# A nanobody against a Vagococcus LexA family protein

This site on a LexA family protein from Vagococcus posed a mixed chemical problem: a hydrophobic patch lay beside a ridge of carboxylates. A binder had to cover the first without burying the second unpaired.

Target sequence: MNKANSEPTDKMVNVLEVISNFIDDEGYPPSIRDLCDLCFLKSTSAVHQYLDRLESRELIIRIPKVSRGLTITEKGKDILKQKNLASAENTN

Starting nanobody: EVKLVESGGGLVQPGGSLRLSCAASGSTFRPPITGWYRQTPGKQRDLVADISILGTTNYGDSVKGRFTISRDNTKNTVYLQMNSLKPEDTAVYYCYGKRSRDSEYWGQGTQVTVSS

In silico complex, binder last:
């Protein structure tokens, strides 16, 4: 198995999926407030912690000082693809 | 097109239990928020319970301690365990999912009737 710093937690992957679904549905990235609302997070600080962890693993890129300035990287898309494949196998 | 399908409704005596299930069909849809509302004739839908993809739950005041919501993200299914049922719990129960700010999905509803 790989080292802990190379794999995101299930909760991190869940937040990444929320971001991806939001972009697919709305055509633009979610704000910090959108993520608070959609994940039932109590503070913008909690959202920033998730985004920091995702960014440190290169799953997203953030644009400083830009509202909704985030994108999912190809590595981030690969993680979500692997999660969906694993979920399909588990339901069989 | 995503379709939400409720099951588990029915007629039960006061004090009894039911377990509602809701499954999404037609996609690998895993909404960040999913849950249950209920409606009696002539009233607006009221929140029963919802749960986020991170597992955080909210309950309506009248069902706290009696109802439990859970979700299985691998099966894309949400459950509502309803214990200690009362006549005032009689309603149509609707499953819903919220994928984004402007994207909500609702089921057709399942009737729960609590009567002796």
């Amino acid at each position: 198995m790989n080292k802990a710093n190379s794999e995101p937690t299930d909760k991190m992957v869940n937040v990444l999926e929320v971001i991806s679904n939001f972009i697919d549905d709305e055509g633009y990235p979610p704000s910090i407030r959108d993520l608070c609302d959609l994940c039932f997070l109590k503070s913008t600080s909690a959202v920033h912690q998730y985004l920091d962890r995702l960014e440190s693993r290169e799953l997203i890129i953030r644009i400083p000082k830009v509202s909704r300035g985030l994108t999912i990287t190809e590595k981030g898309k690969d993680i979500l693809k692997q999660k969906n494949l694993a979920s399909a196998e588990n339901t069989n | 097109e995503v379709k939400l399908v409720e099951s588990g409704g029915g007629l039960v005596q006061p004090g009894g239990s039911l377990r509602l299930s809701c499954a999404a069909s037609g996609s690998t849809f895993r909404p960040p928020i999913t849950g249950w509302y209920r409606q009696t004739p002539g009233k607006q839908r009221d929140l029963v319970a919802d749960i986020s993809i991170l597992g955080t739950t909210n309950y309506g005041d009248s069902v706290k301690g009696r109802f439990t919501i859970s979700r299985d993200n691998t099966k894309n299914t949400v459950y509502l365990q309803m214990n200690s049922l009362k006549p005032e719990d009689t309603a149509v129960y609707y499953c819903y999912g919220k994928r984004s700010r402007d994207s909500e999905y609702w089921g057709q509803g399942t009737q729960v009737t609590v009567s002796s």

Structures were computed, and each verdict on binding came from a prediction about the interface, not a measurement. Numbering is sequential along each chain, not by an antibody scheme. Edited residues belong to the binder, and the partners they touch belong to the target. Each design was compared with the template, the best sequence up to that point.

## The CDR loops across the site

The first design combined p.Arg30Gly, p.Leu54Asn and p.Arg99Phe. Arg30 and Arg99 had formed salt bridges with target Glu17 and Asp25, respectively, while Leu54 nestled among Lys11, Val15, Cys39, Leu41 and Tyr50. The predicted complex was far looser and had no reliable arrangement. Removing charge pairs and a hydrophobic anchor together was probably too costly.

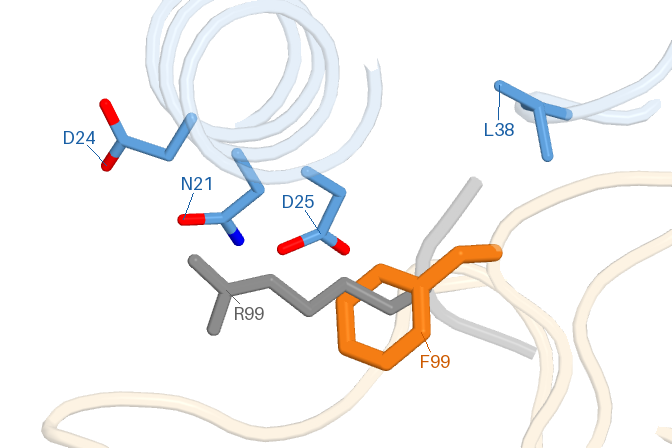
p.Arg99Phe overlaid on the template's pose near target Asn21 and Asp25, with the old side chain gray, the new one orange and target residues blue. Each close-up shows one of several predicted models, with close polar atoms joined by dashes; the text goes by what most predictions agree on, which may be fewer bonds.

Next came p.Ile51Ala, p.Ser100Tyr and p.Arg101Ile. Ile51 had grazed target Phe40, Ser100 had hydrogen-bonded to Glu26, and Arg101 had engaged Tyr28 and Asp34. Under these edits, predicted affinity moved downward. Tyr100 lay against Asn21, Asp25 and Leu38, and Ile101 against Phe22 and Glu26. Binder Pro32, Lys98 and Arg99 lost contacts, suggesting that the ring displaced its neighbors.

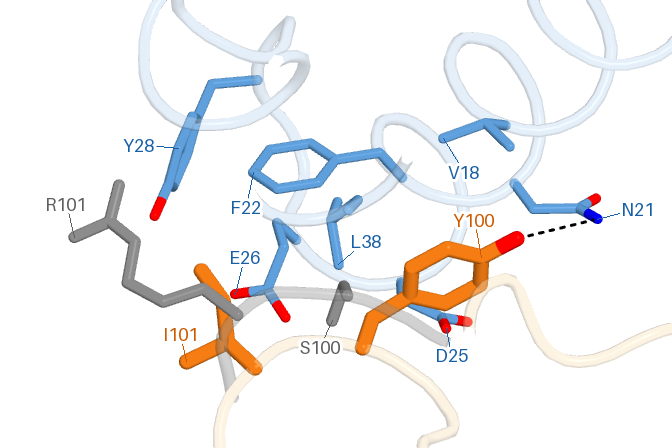
p.Ser100Tyr and p.Arg101Ile near target Phe22, Asp25 and Glu26.

Edits p.Arg30Asn, p.Ser52Leu and p.Arg99Tyr replaced the partners of target Glu17, the Cys39 backbone and Asp25. In the model, they appeared to impair binding severely, leaving the placement uncertain. Leucine could not reproduce serine's hydrogen bond, nor tyrosine a salt bridge, and either loss may have mattered.

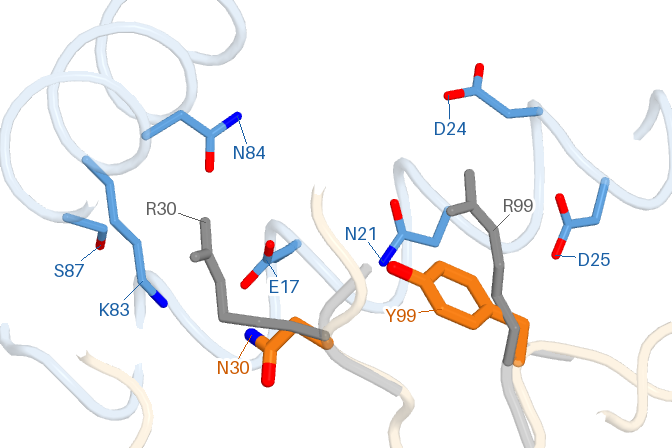
p.Arg99Tyr and p.Arg30Asn overlaid on the template's pose near target Asp25 and Glu17.

With p.Asp50Tyr, p.Ser100Asp and p.Arg101Leu, the residues replaced had touched target Phe40, Glu26 and Asp34, respectively. The predicted interaction was badly undermined, and no dependable pose emerged. An aspartate beside target Asp25 and Glu26 plausibly brought repulsion.

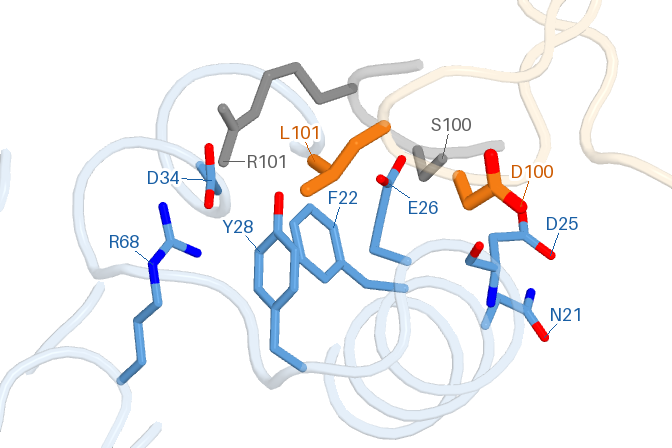
p.Arg101Leu and p.Ser100Asp overlaid on the template's pose near target Asp25, Glu26 and Asp34.

Another design carried p.Arg30His, p.Ser52Tyr and p.Ser100Tyr, at positions facing target Glu17, Cys39 and Glu26. Its complex was predicted to be much looser. His30 hydrogen-bonded to Glu17 and both tyrosines reached Leu38, but the serines' hydrogen bonds vanished. Binder Ile33 and Asp50 lost their hold on Phe40, as though the rings propped the surfaces apart.

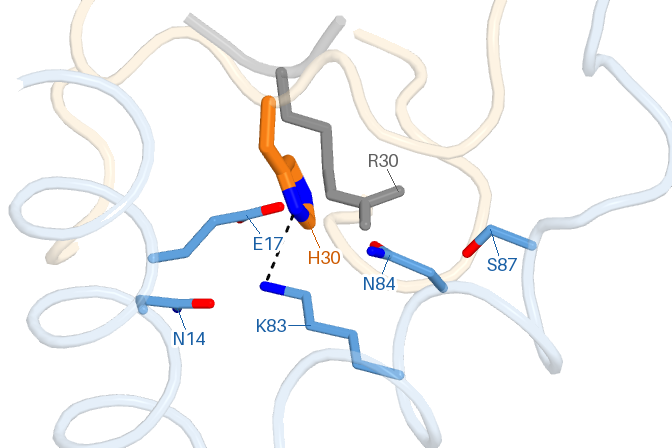
p.Arg30His near target Glu17 and Lys83.

Edits p.Arg30Ala, p.Ile51Pro and p.Ser103Arg changed the partner of target Glu17 and residues that only brushed Phe40 and the Asp25–Glu26 pair. Computed affinity fell steeply, without a credible docking. Proline may have distorted the backbone leading into binder Ser52.

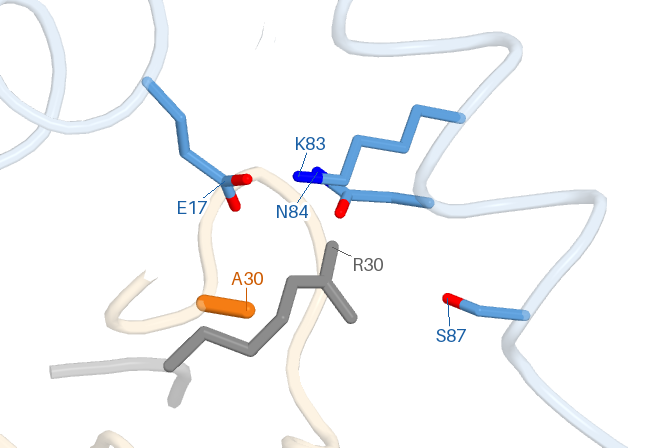
p.Arg30Ala near target Glu17 and Lys83.

Edits p.Ile51Phe, p.Ser52Phe and p.Arg101Phe put rings where the binder had skimmed target Phe40, bonded to Cys39 and paired with Asp34. They appeared to impair modeled binding greatly, and the pose was unresolved. Crowding at position 52 was again a candidate.

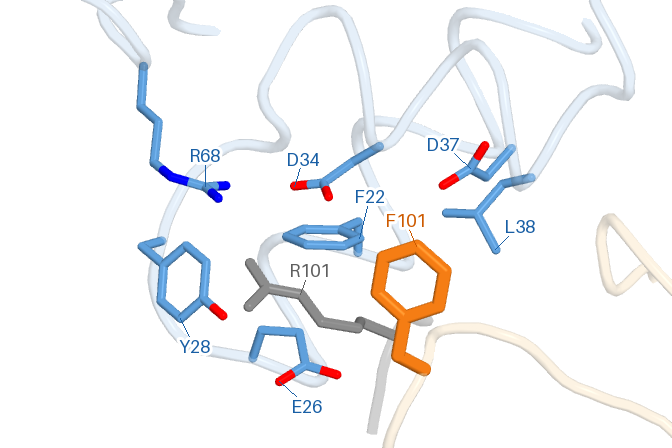
p.Arg101Phe near target Phe22, Tyr28 and Asp34.

Then came p.Asn58Val, p.Ser100Ile and p.Ser103Pro. Asn58 had lain at the edge of target Phe40, and both serines beside Asp25 and Glu26. The predicted interaction was strongly undermined, with no trustworthy geometry. Neither isoleucine nor proline could donate a side-chain hydrogen bond to those acids, a possible cause.

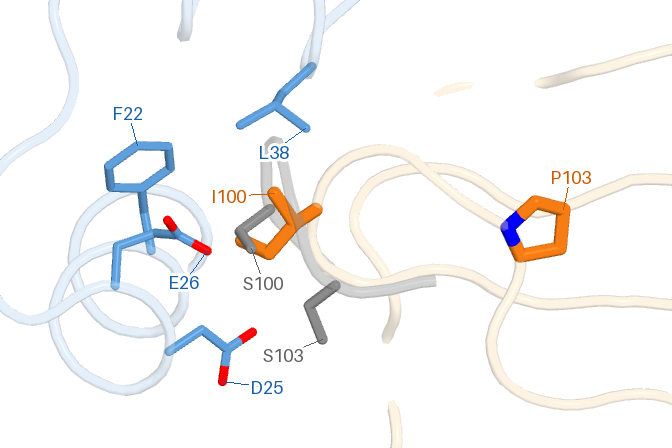
p.Ser100Ile and p.Ser103Pro near target Asp25 and Glu26.

## Around target Phe40 and Glu26

The following design joined p.Arg30Asn, p.Thr56Ile and p.Asp102Arg. Arg30 had paired with target Glu17, Thr56 had rested on Phe40, and Asp102 had bonded to Glu26 through its backbone despite their like charges. The predicted complex was tighter, and this became the template. Arg102 added a salt bridge to Glu26, Ile56 stayed on Phe40, and binder Ser103 gained a hydrogen bond to Asp25. Relieved repulsion probably helped. Asn30 scarcely reached Glu17, so that salt bridge seemed dispensable.

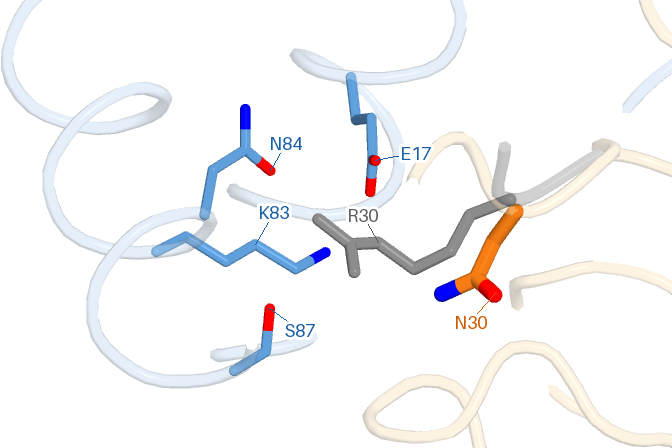
p.Arg30Asn near target Glu17 and Lys83.

Edits p.Phe29Gly, p.Ser52Met and p.Ser100Gly removed a ring lying on target Glu17 and Asn21 and the hydroxyls bonding to Cys39 and Glu26. Predicted affinity dropped sharply, and no convincing pose formed. Lost packing, lost hydrogen bonds and floppier loops could all have contributed.

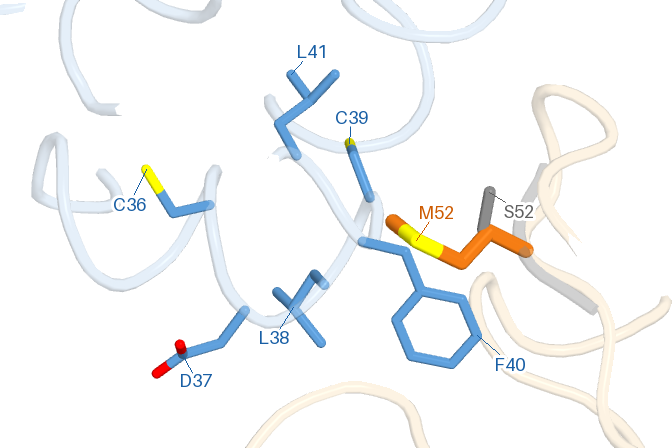
p.Ser52Met overlaid on the template's pose near target Cys39 and Phe40.

Next were p.Pro31Leu, p.Asn58Lys and p.Arg102Thr. Pro31 had no stable partner, Asn58 had grazed target Phe40, and Arg102 had paired with Glu26. The edits appeared to enhance modeled binding and were carried forward. Lys58 packed on Phe40, Thr102 hydrogen-bonded to Glu26 through both side chain and backbone, and Leu31 remained without a partner. Position 102 apparently did not need a positive charge.

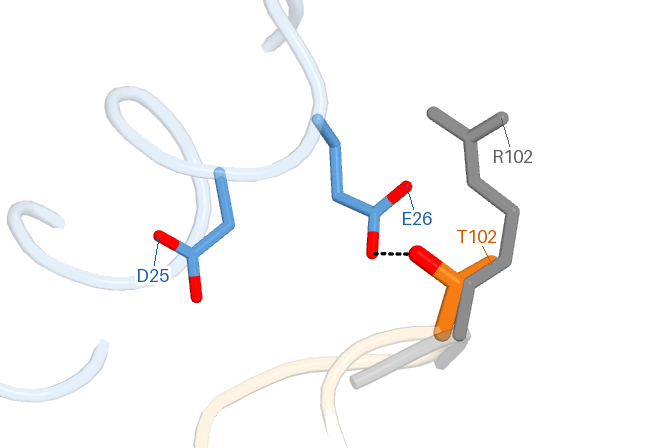
p.Arg102Thr beside target Asp25 and Glu26.

## The acidic ridge and its flanks

Edits p.Arg101Leu, p.Thr102Arg and p.Ser103Thr replaced residues bonded to target Tyr28 and Asp34, to Glu26, and to Asp25, respectively. The predicted interaction was essentially undisturbed, so the template stayed. Leu101 packed on Phe22 and Glu26, Arg102 kept only its backbone bond, and Thr103 still bonded to Asp25. Packing may have offset the lost polar contacts.

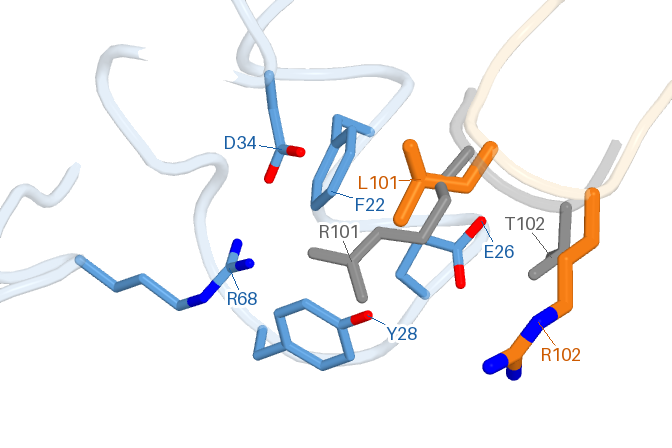
p.Arg101Leu and p.Thr102Arg near target Phe22, Glu26 and Asp34.

In the design with p.Asn30Leu, p.Arg99Lys and p.Arg101Gly, the old residues had engaged target Glu17, Asn21 and Asp25, and Tyr28 and Asp34, respectively. The predicted complex was about as tight as the template's and was not kept. Lys99 preserved the Asp25 salt bridge, while Leu30 and Gly101 retained backbone bonds to Glu17 and Glu26. Those bonds perhaps mattered more than the side chains there.

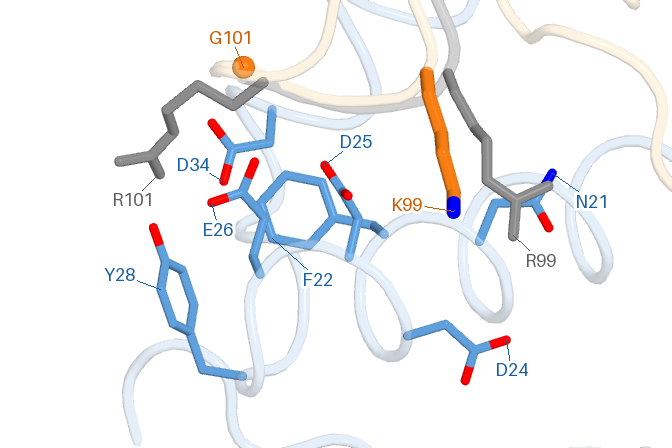
p.Arg101Gly and p.Arg99Lys near target Asp25, Glu26 and Asp34.

Edits p.Phe29Asn, p.Asn30Arg and p.Asp50Tyr followed. Phe29 had covered target Glu17, Asn21 and Asn84, Asn30 had a backbone bond to Glu17, and Asp50 had touched Phe40. Computed affinity moved downward. Asn29 hydrogen-bonded to Asn21 and Asn84, Tyr50 stayed on Phe40, and Arg30 regained its salt bridge, though near positively charged Lys83. These contacts did not clearly explain the decline.

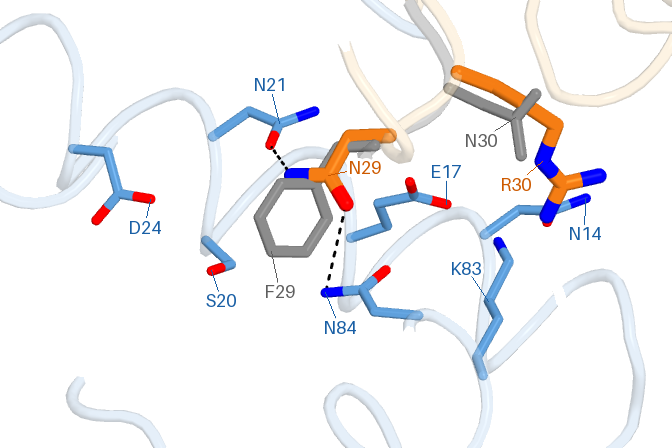
p.Phe29Asn and p.Asn30Arg near target Glu17, Asn21 and Lys83.

Edits p.Asp50Gly, p.Lys58Pro and p.Ser100Asn altered two neighbors of target Phe40 and a hydrogen-bond partner of Glu26. They appeared to impair modeled binding substantially. Pro58 still met Phe40, Gly50 hardly did, and Asn100 bonded to Asp25 instead. Binder Arg101 and Thr102 lost their backbone bonds to Glu26, suggesting that CDR3 had shifted.

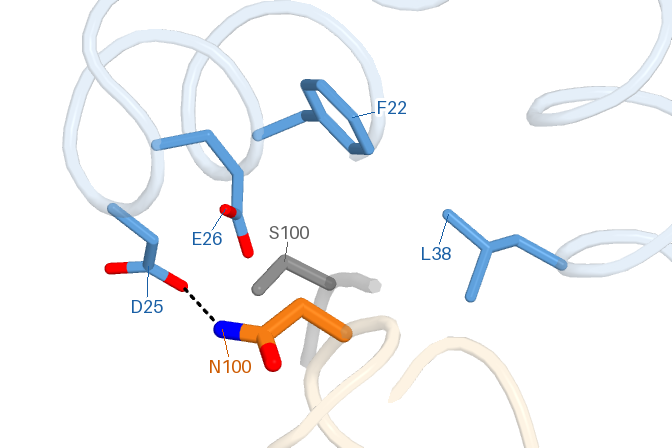
p.Ser100Asn near target Asp25 and Glu26.

Edits p.Ile33Lys, p.Arg99Tyr and p.Ser100Ile replaced a residue packed on target Leu38 and Phe40 and the partners of Asp25 and Glu26. The predicted interaction was heavily undermined, with no settled orientation. Charge on the hydrophobic patch and uncharged bulk against the acids probably suited neither region.

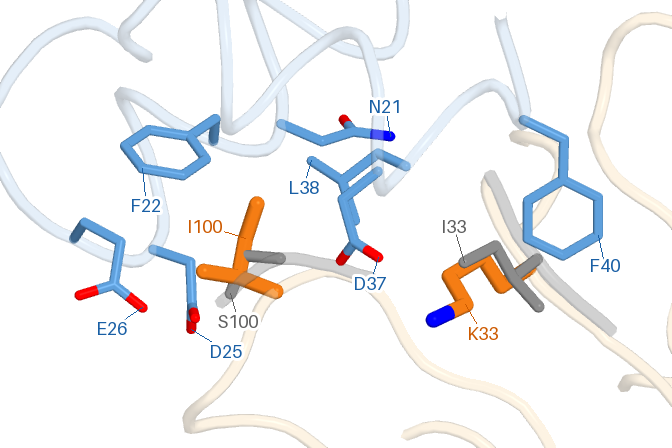
p.Ser100Ile and p.Ile33Lys near target Glu26, Leu38 and Phe40.

Another design combined p.Thr34Met, p.Arg101Leu and p.Ser103Val. Thr34 had no lasting contact, Arg101 had reached target Phe22, Tyr28 and Asp34, and Ser103 had bonded to Asp25. The predicted complex was tighter, and the edits were kept. Leu101 packed on Phe22 and Glu26, Val103 packed on Asp25, and Met34 had no steady partner. Binder Asn30 gained a hydrogen bond to Lys83, while Arg99 lost one to Asn21. Better packing may have helped, but Leu101 had also appeared in designs that gained nothing.

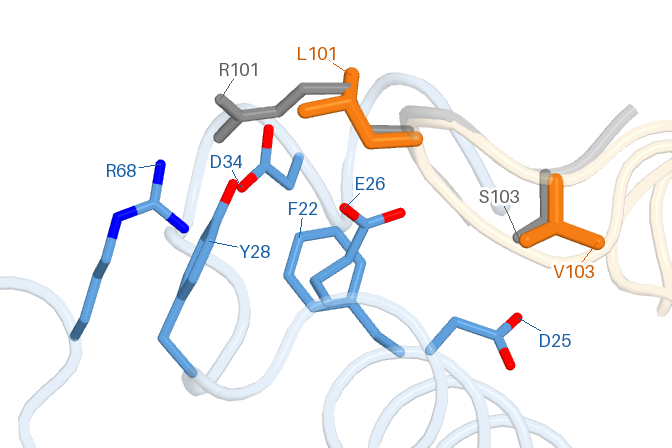
p.Arg101Leu and p.Ser103Val near target Phe22, Asp25 and Glu26.

## The whole interface

That last design was the best overall, with a confident pose and far better predicted binding than the start. It carried p.Arg30Asn, p.Pro31Leu, p.Thr34Met, p.Thr56Ile, p.Asn58Lys, p.Arg101Leu, p.Asp102Thr and p.Ser103Val.

Its sequence: EVKLVESGGGLVQPGGSLRLSCAASGSTFNLPIMGWYRQTPGKQRDLVADISILGITKYGDSVKGRFTISRDNTKNTVYLQMNSLKPEDTAVYYCYGKRSLTVEYWGQGTQVTVSS

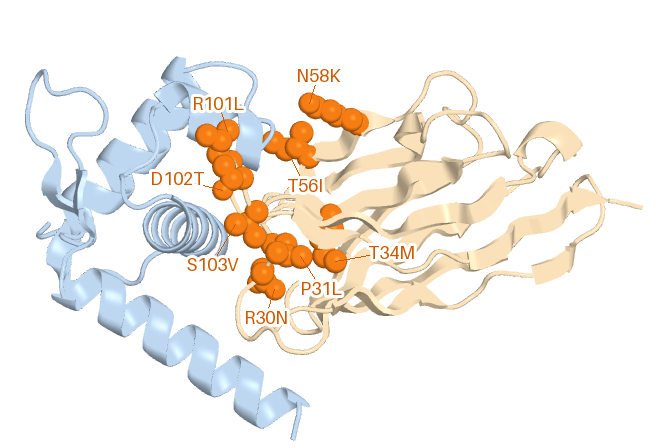
The complete complex, with the target pale blue, the binder pale orange and side chains differing from the start as orange spheres.

Edits always came in groups, so preferences at single positions remained inferences. On the hydrophobic patch around target Val18, Leu38, Cys39 and Phe40, the predictions favored keeping binder Pro32, Ile33 and Leu54, with Ile56 and Lys58 against Phe40. Binder Phe29 on target Glu17 and Asn21, and binder Asp50 beside Phe40, were also best left alone.

Along the acidic ridge, they favored arginine or lysine at binder position 99 for target Asp25, and threonine or arginine over aspartate at 102 for Glu26. Positions 30 and 101 kept backbone bonds to the target without needing arginine, and valine was accommodated at 103.

Most consistently, they favored small serines at binder positions 52 and 100, bonded to the target's Cys39 backbone and Glu26: every design replacing either fared worse. They argued against bulk at those positions, aromatic rings at 99, changes to Ile51, and negative charge facing the ridge.